# A nanobody against antibiotic biosynthesis monooxygenase

The target is antibiotic biosynthesis monooxygenase from an Actinomycetes bacterium.

Target sequence: MIVISGRMRFDPAHRDHALAEIAPVVAATATEEGNVHYRYYADLEDPNVLLLFEEWRDDEALQAHFAQPYVLSFLEQLPTLGMVEASVHRYDVSTKSLMG

Starting nanobody, numbered sequentially along the chain: QVQLQESGGGLVQAGGSLRLSCAASERLFYVSAMGWFRQGPGKEREFAAAIEEEDGSTYYADSVKGRFTISRDNDKNTVYLQMNSLKPDDTAVYYCAALLGGSARHLRDPSAYRYWGQGTQVTVSS

In silico complex, binder last:
């Protein structure tokens, strides 16, 4: 299993436009066969900070995602959406267990 | 649109050195590695070198190991390929490329790379 954890800060003037462009990407990603989870979340203390959490079945599924034209198109658009800070990390996870 | 721009190619005599540079026109997101590939006359594009973004681990094709060194600057927006002890067989167009979200097993596979430069010609004369 692959987990992607992202933290992104958006310029307040662009935040609503960024959310509008993110929504169809979330919807399209949910239809990908190897996607387990893909959601953006607002930080509780700063609504201009978005957290991205992704789960992918395996590395092949994640690579298929980055091959999608709608994904590449979105990544090219990101600089125009007012994103001023970003950090994204990949975790290779051996085990996922339910605790709740 | 993200563009990768190579520079530093040219004509050099066998045994000489060149340093290639690759700069991104914009900030790149989801990049896990930067790679150099090359395509010689009448040949398919082949892996030369790669560097992982997280820890700076480097990887080389056997044909260039010990002669080429991949590196990046402190801001990590520019990647370099130092090419020493050049041979006529090193004559090729050299391409910089970015790997998105991949693992080390994809570093040598050109089909896994999503952003590519236009290439820079390196010609090694005998």
């Amino acid at each position: 299993m692959i987990v992607i954890s992202g933290r992104m800060r958006f310029d307040p003037a662009h935040r609503d436009h960024a959310l509008a462009e993110i929504a169809p990407v979330v919807a399209a990603t949910a239809t990908e066969e190897g996607n387990v989870h893909y959601r953006y979340y607002a930080d509780l203390e700063d609504p201009n900070v978005l957290l991205l959490f992704e789960e992918w079945r395996d590395d092949e599924a994640l690579q298929a995602h980055f091959a999608q034209p709608y994904v590449l198109s979105f990544l090219e658009q990101l600089p125009t959406l007012g994103m001023v800070e970003a950090s994204v990390h990949r975790y290779d996870v051996s085990t996922k267990s339910l605790m709740g | 649109q993200v563009q990768l721009q190579e520079s530093g190619g040219g004509l050099v005599q066998a045994g000489g050195s060149l340093r290639l540079s690759c700069a991104a026109s914009e900030r790149l997101f989801y990049v896990s590695a930067m790679g150099w590939f090359r395509q010689g006359p009448g040949k398919e594009r082949e892996f030369a070198a790669a560097i992982e973004e997280e820890d700076g681990s480097t990887y080389y094709a056997d044909s260039v190991k010990g002669r080429f060194t991949i590196s990046r600057d402190n801001d990590k927006n520019t990647v370099y390929l130092q090419m020493n002890s050049l041979k006529p067989d090193d004559t090729a167009v050299y391409y910089c490329a970015a790997l998105l979200g991949g693992s080390a097993r994809h570093l040598r596979d050109p089909s896994a790379y999503r952003y590519w430069g236009q290439g820079t010609q390196v010609t090694v004369s005998s």

All structures and outcomes here are computational predictions, and none has been measured.

## R to W at position 27, S to W at position 103, R to I at position 114

The first candidate mutates three binder residues. R27 in CDR1 hydrogen bonds to the backbone of target A86. In CDR3, S103 grazes target D59 and R90, while R114 lies against target A67 and L72.

The combination is predicted to impair binding, so the starting design remains the incumbent, the best so far. No reliable pose emerges. Losing either arginine or crowding position 103 could be responsible.

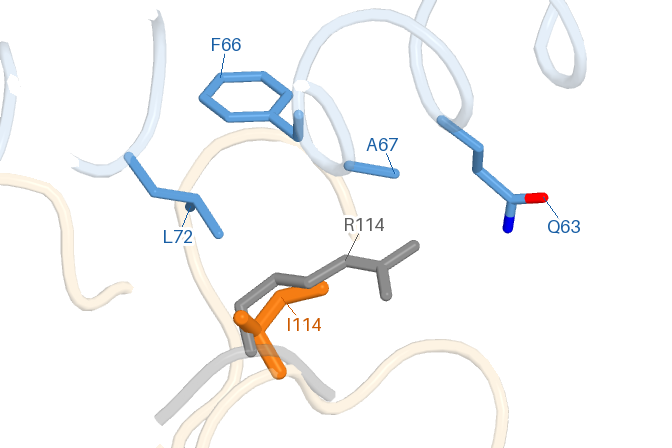
R to I at position 114 near Q63, F66, A67 and L72, with the old side chain gray, the new one orange and target residues blue. Throughout, dashed lines are the polar contacts of just the one model drawn; a bond that most other predictions lack is treated as absent in the text.

## A to Y at position 112

This mutation puts an aromatic ring in place of the binder's A112, a CDR3 residue that only brushes target Q63.

It is predicted to be harmless but no clear help, and the incumbent stays. Y112 packs against Q63, and binder R114 gains a hydrogen bond to that residue's backbone, but binder G101 and H106 lose contacts with it. The gains and losses may simply cancel.

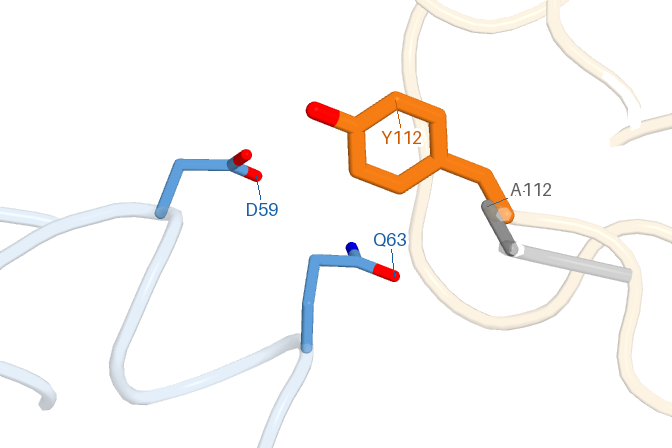
A to Y at position 112, with target D59 and Q63.

## F to G at position 29, G to S at position 102, S to D at position 103

The binder's F29, in CDR1, rests on target M83 and A86. Its G102 and S103 both skim target D59 and R90, with G102 also near Q63.

These mutations are predicted to be harmful and are dropped. The complex cannot be modelled with confidence. Glycine removes a hydrophobic anchor and aspartate could repel target D59, though neither effect is isolated.

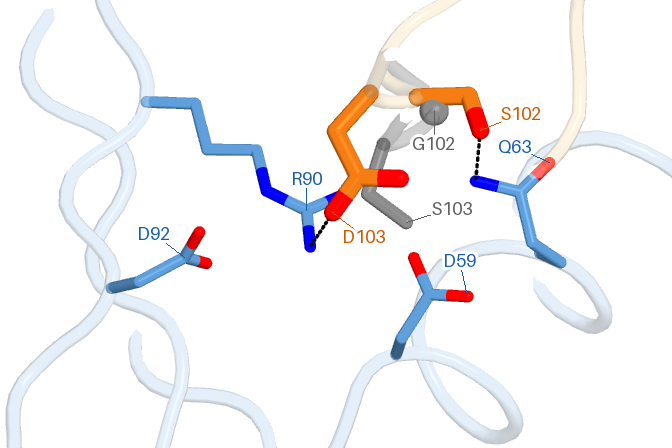
S to D at position 103 and G to S at position 102, with target D59, Q63, R90 and D92.

## L to Q at position 100, S to T at position 103, H to I at position 106

Besides the lightly engaged S103, this candidate alters two firmer CDR3 contacts. Binder L100 packs against target F66, and binder H106 hydrogen bonds to target D59 while leaning on Q63.

Predicted binding is severely impaired, leaving the incumbent in place. No dependable pose is found. Plausibly, a polar amide suits the F66 ring poorly, and isoleucine cannot replace the histidine's hydrogen bond.

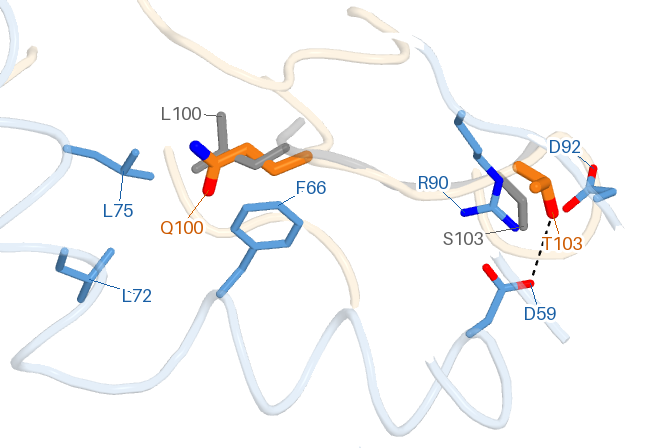
L to Q at position 100 and S to T at position 103, with target D59, F66, L72, L75, R90 and D92.

## F to Q at position 29, S to L at position 103, R to W at position 105, R to F at position 114

In the incumbent, F29 covers target M83 and A86, S103 sits at the edge of the interface, R105 forms a salt bridge with target D59, and R114 meets target A67 and L72.

The set is predicted to be very harmful and is discarded. Its placement on the target is uncertain. Removing two positive charges and making a hydrophobic contact polar offers several possible causes.

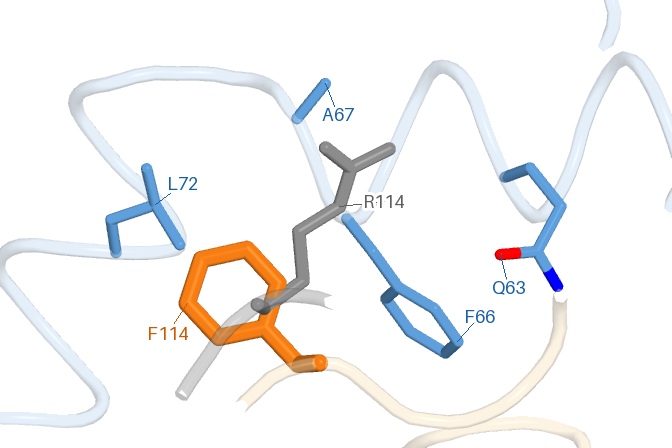
R to F at position 114, with target Q63, F66, A67 and L72.

## F to G at position 29, R to Y at position 105, R to T at position 114

This candidate keeps the binder's S103 and again changes the residues facing target M83 and A86 (F29), D59 (R105), and A67 and L72 (R114).

It is predicted to impair binding greatly, and the incumbent stands. Again there is no trustworthy pose. A mutation at position 103 is evidently not needed for such a loss, but the three changes here cannot be separated.

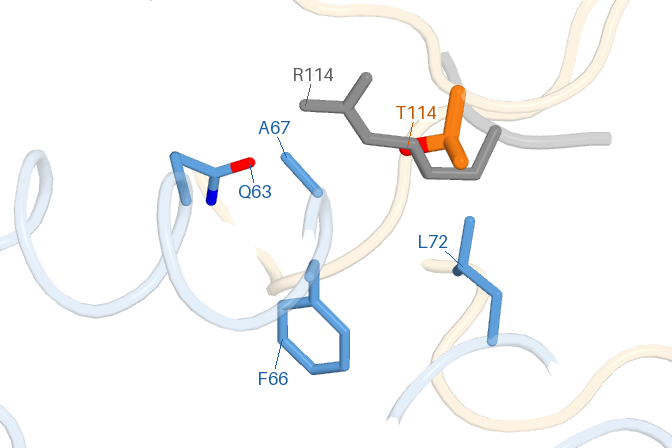
R to T at position 114, with target Q63, F66, A67 and L72.

## L to T at position 100

Here only the binder's L100, which packs against target F66, is replaced. Threonine is shorter and carries a hydroxyl.

This one mutation is predicted to be highly harmful and is not kept. The model no longer settles on a pose. The likely lesson is that F66 needs a nonpolar partner here, since burying a hydroxyl without a hydrogen bond is costly.

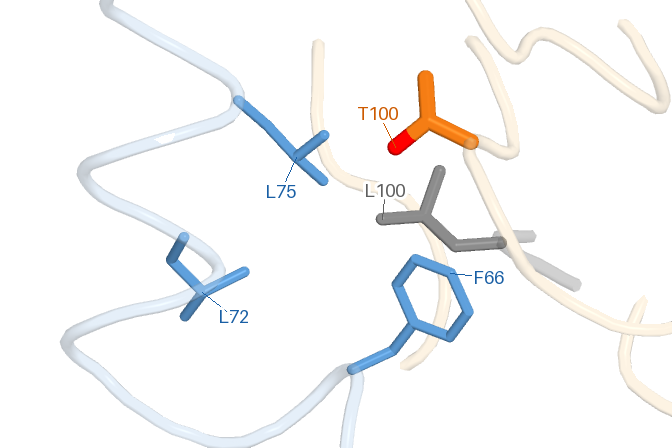
L to T at position 100, with target F66, L72 and L75.

## F to W at position 29, L to V at position 100, D to N at position 109, A to Y at position 112

Binder F29 contacts target M83 and A86, L100 contacts target F66, and A112 just reaches target Q63. Binder D109, in CDR3, has no lasting target contact.

Together the mutations are predicted to improve binding, and all four pass into a new incumbent. W29 retains M83 and A86, extends to target L75 and L78, and hydrogen bonds to the L75 backbone, as an indole can and a phenyl ring cannot. V100 touches both F66 and L72, Y112 packs on Q63, and N109 remains unengaged. Binder Y30 gives up target E54, F66 and V88 and gains E76.

The tryptophan is an appealing explanation, but no candidate tests it alone. Valine closely resembles threonine in shape, so its acceptance supports the idea that polarity is the problem at position 100.

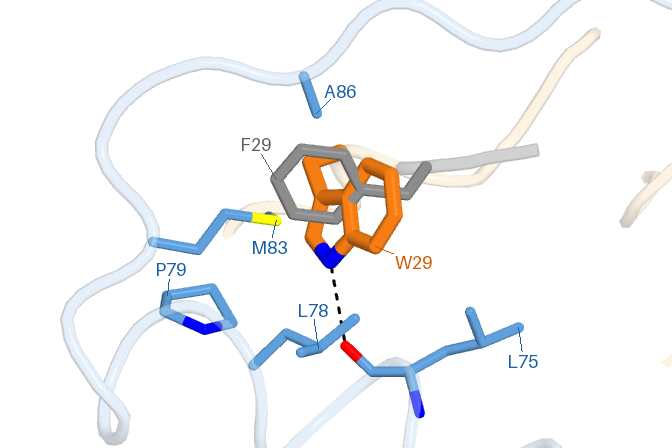
F to W at position 29, with target L75, L78, P79, M83 and A86.

## Y to F at position 30

The incumbent's Y30, in CDR1, now lies against target L75 and E76. The mutation removes only its hydroxyl.

The change is predicted to be harmful, so tyrosine stays. F30 keeps L75 but exchanges E76 for target L78 and V88. Meanwhile binder W29 loses its packing on L75, and V100 loses L72. The ring seems to shift toward more hydrophobic surroundings at its neighbors' expense.

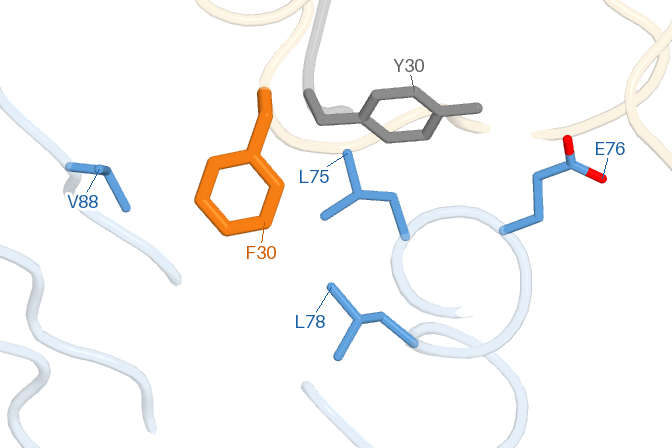
Y to F at position 30, with target L75, E76, L78 and V88.

## W to Y at position 29, Y to R at position 30, V to P at position 100, R to T at position 114

Binder W29 and Y30 share target L75, with W29 also spanning L78, M83 and A86 and Y30 reaching E76. V100 and R114 share target F66 and L72, and R114 now also touches A67 and hydrogen bonds to the Q63 backbone.

A large loss of binding is predicted, and the incumbent is retained. With no credible pose, the cause is unclear, although the mutations could disturb both hydrophobic patches at once.

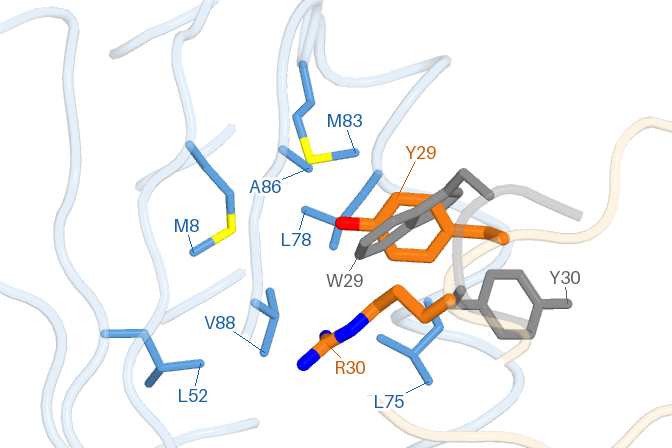
W to Y at position 29 and Y to R at position 30, laid onto the earlier design's pose, with target M8, L52, L75, L78, M83, A86 and V88.

## Y to V at position 30, R to G at position 114, Y to M at position 115

Binder Y30 packs on target L75 and E76, and Y115 in CDR3 hydrogen bonds to E76. R114 runs across target Q63, F66, A67 and L72.

This candidate is predicted to be very harmful and is set aside. It yields no convincing pose, perhaps because it removes both tyrosines at E76 along with the entire arginine side chain.

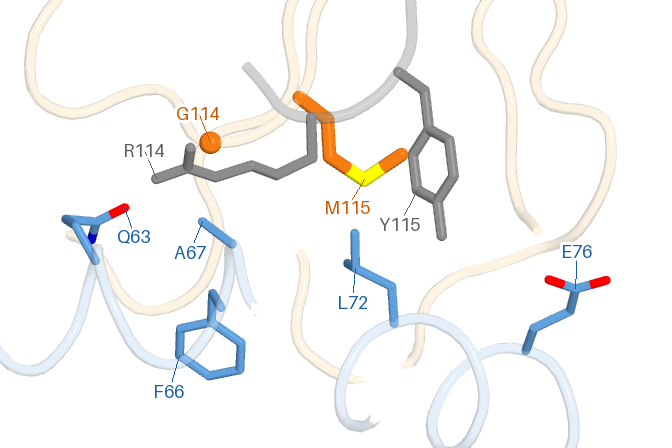
R to G at position 114 and Y to M at position 115, with target Q63, F66, A67, L72 and E76.

## R to T at position 114

This time the binder's R114 changes alone, testing its hydrogen bond to the target's Q63 backbone and its packing on F66, A67 and L72.

The mutation is predicted to impair binding sharply, so arginine stays. T114 reaches only L72. Binder Y30 gains target V88 but loses E76, W29 no longer packs on L75, and V100 leaves L72. Arginine probably fits because its long chain lies along the helical surface while its charged tip donates a hydrogen bond.

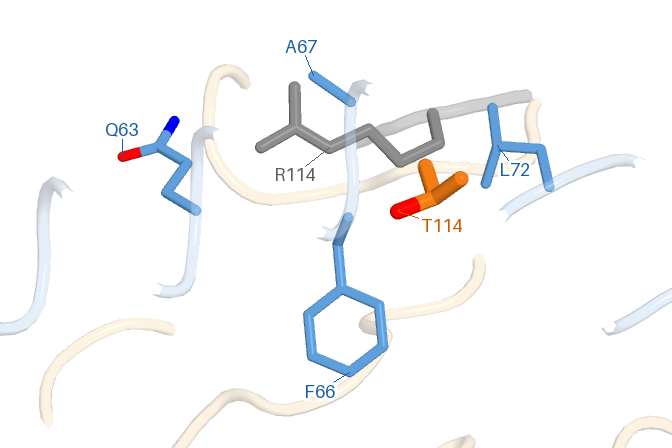
R to T at position 114, with target Q63, F66, A67 and L72.

## V to I at position 100, R to D at position 105, Y to H at position 112, R to I at position 114

Binder V100 and R114 meet target F66 and L72, with R114 also engaging Q63 and A67. Y112 rests on target Q63. R105 now forms its salt bridge with target D92, close to the like charge of target R90.

Taken together, these are predicted to be harmful, and none is kept. I100 holds only F66, D105 has no stable contact, H112 merely grazes D59 and Q63, and I114 keeps only F66 and L72. Every mutated position loses something, so the cost may be shared.

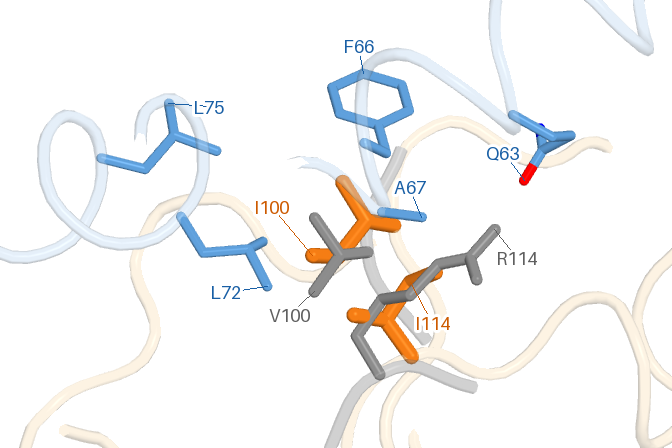
R to I at position 114 and V to I at position 100, with target Q63, F66, A67, L72 and L75.

## G to M at position 101

The binder's G101, in CDR3, makes only glancing contact with target Q63 and F66. Methionine adds a flexible, nonpolar side chain.

The mutation is predicted to be helpful, and this candidate becomes the incumbent. M101 packs against target F66 and V88, apparently filling vacant space between a helix and a strand. Binder H106 gains a hydrogen bond to target Q63 and R105 packs on target R90, although framework residue V2 loses its contact with target E76.

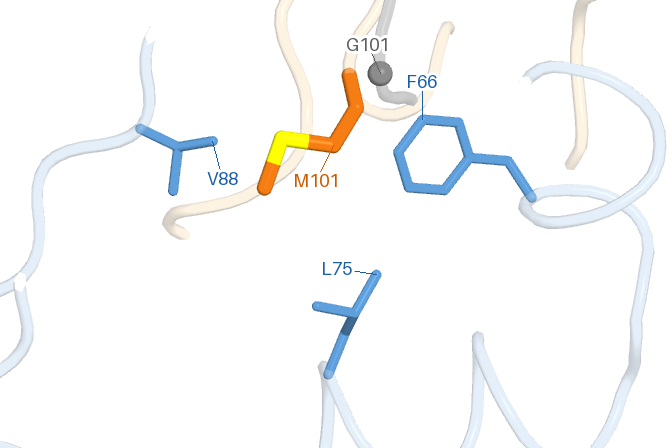
G to M at position 101, with target F66, L75 and V88.

## V to I at position 100, H to T at position 106, R to Y at position 114

Binder V100 touches target F66 and L72. H106 packs on and hydrogen bonds to both target D59 and Q63, while R114 binds the Q63 backbone and covers F66, A67 and L72.

The prediction is that binding is badly impaired, and the incumbent holds. Y114 reproduces the arginine's contacts, but I100 again misses L72 and T106 only skims D59 and R90. New contacts elsewhere, including a backbone hydrogen bond from binder S111 to Q63, do not compensate. Losing the histidine is a plausible cause, though the other mutations may contribute.

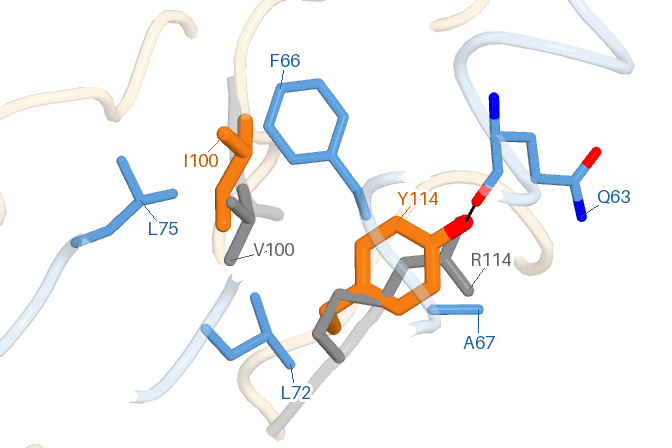
R to Y at position 114 and V to I at position 100, with target Q63, F66, A67, L72 and L75.

## L to T at position 28, Y to F at position 30, A to E at position 104

Binder Y30 packs against target L75 and E76. Neither L28 in CDR1 nor A104 in CDR3 touches the target consistently.

The trio is predicted to improve binding and forms the new incumbent. T28 and E104 remain unengaged, F30 keeps both L75 and E76, and binder V2 regains E76. These contacts do little to explain the gain. Phenylalanine at position 30 was unfavorable alone, before M101 was present, so its effect may depend on its surroundings.

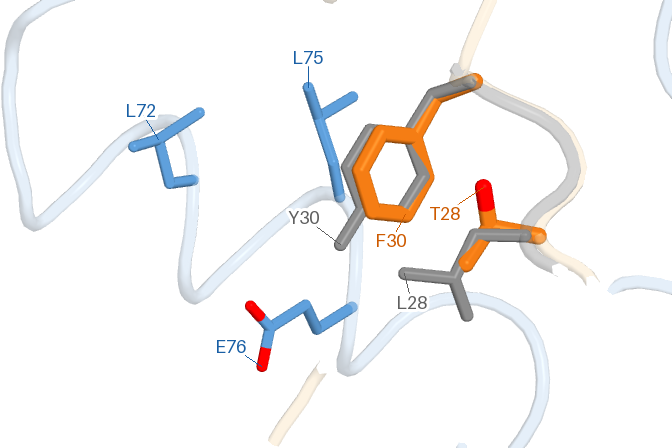
Y to F at position 30 and L to T at position 28, with target L72, L75 and E76.

## The resulting design

This incumbent is the best design overall, with a confidently modelled interface and predicted binding much improved over the start. It carries the new residues T28, W29, F30, V100, M101, E104, N109 and Y112.

Final sequence: QVQLQESGGGLVQAGGSLRLSCAASERTWFVSAMGWFRQGPGKEREFAAAIEEEDGSTYYADSVKGRFTISRDNDKNTVYLQMNSLKPDDTAVYYCAALVMGSERHLRNPSYYRYWGQGTQVTVSS

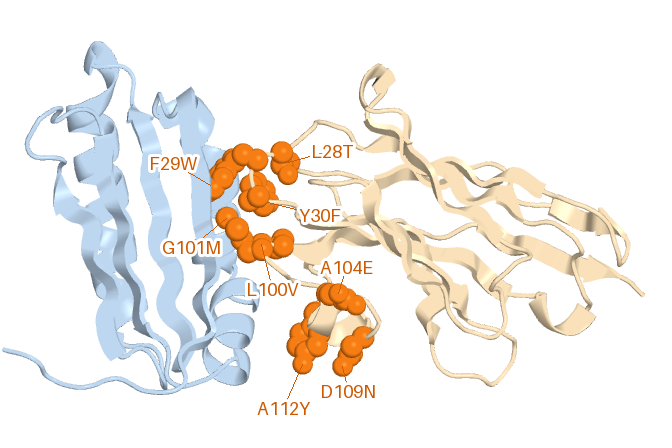
The whole final complex, with the target pale blue, the binder pale orange and side chains that differ from the start as orange spheres.

## What the target wants from a binder

The predictions favor broad hydrophobic coverage. In CDR1, tryptophan at position 29 spans target L75, L78, P79, M83 and A86 and bonds to the L75 backbone. Beside it, an aromatic ring at position 30 meets L75 and E76, with the choice of F or Y apparently depending on context. In CDR3, a compact nonpolar residue at position 100 covers target F66 and L72, and methionine at 101 bridges F66 and V88.

Around that core, the favored design keeps arginine at 114 along target Q63, F66, A67 and L72, histidine at 106 for D59 and Q63, and arginine at 105 for D92. Binder Y112 adds packing on Q63, while Y115 and the framework's Q1 and V2 engage E76.

The clearest things to avoid are a polar residue such as threonine at position 100 and a short one such as threonine at 114. Shrinking position 29 or replacing R105 or H106 also looks unfavorable, though that evidence comes only from combined mutations.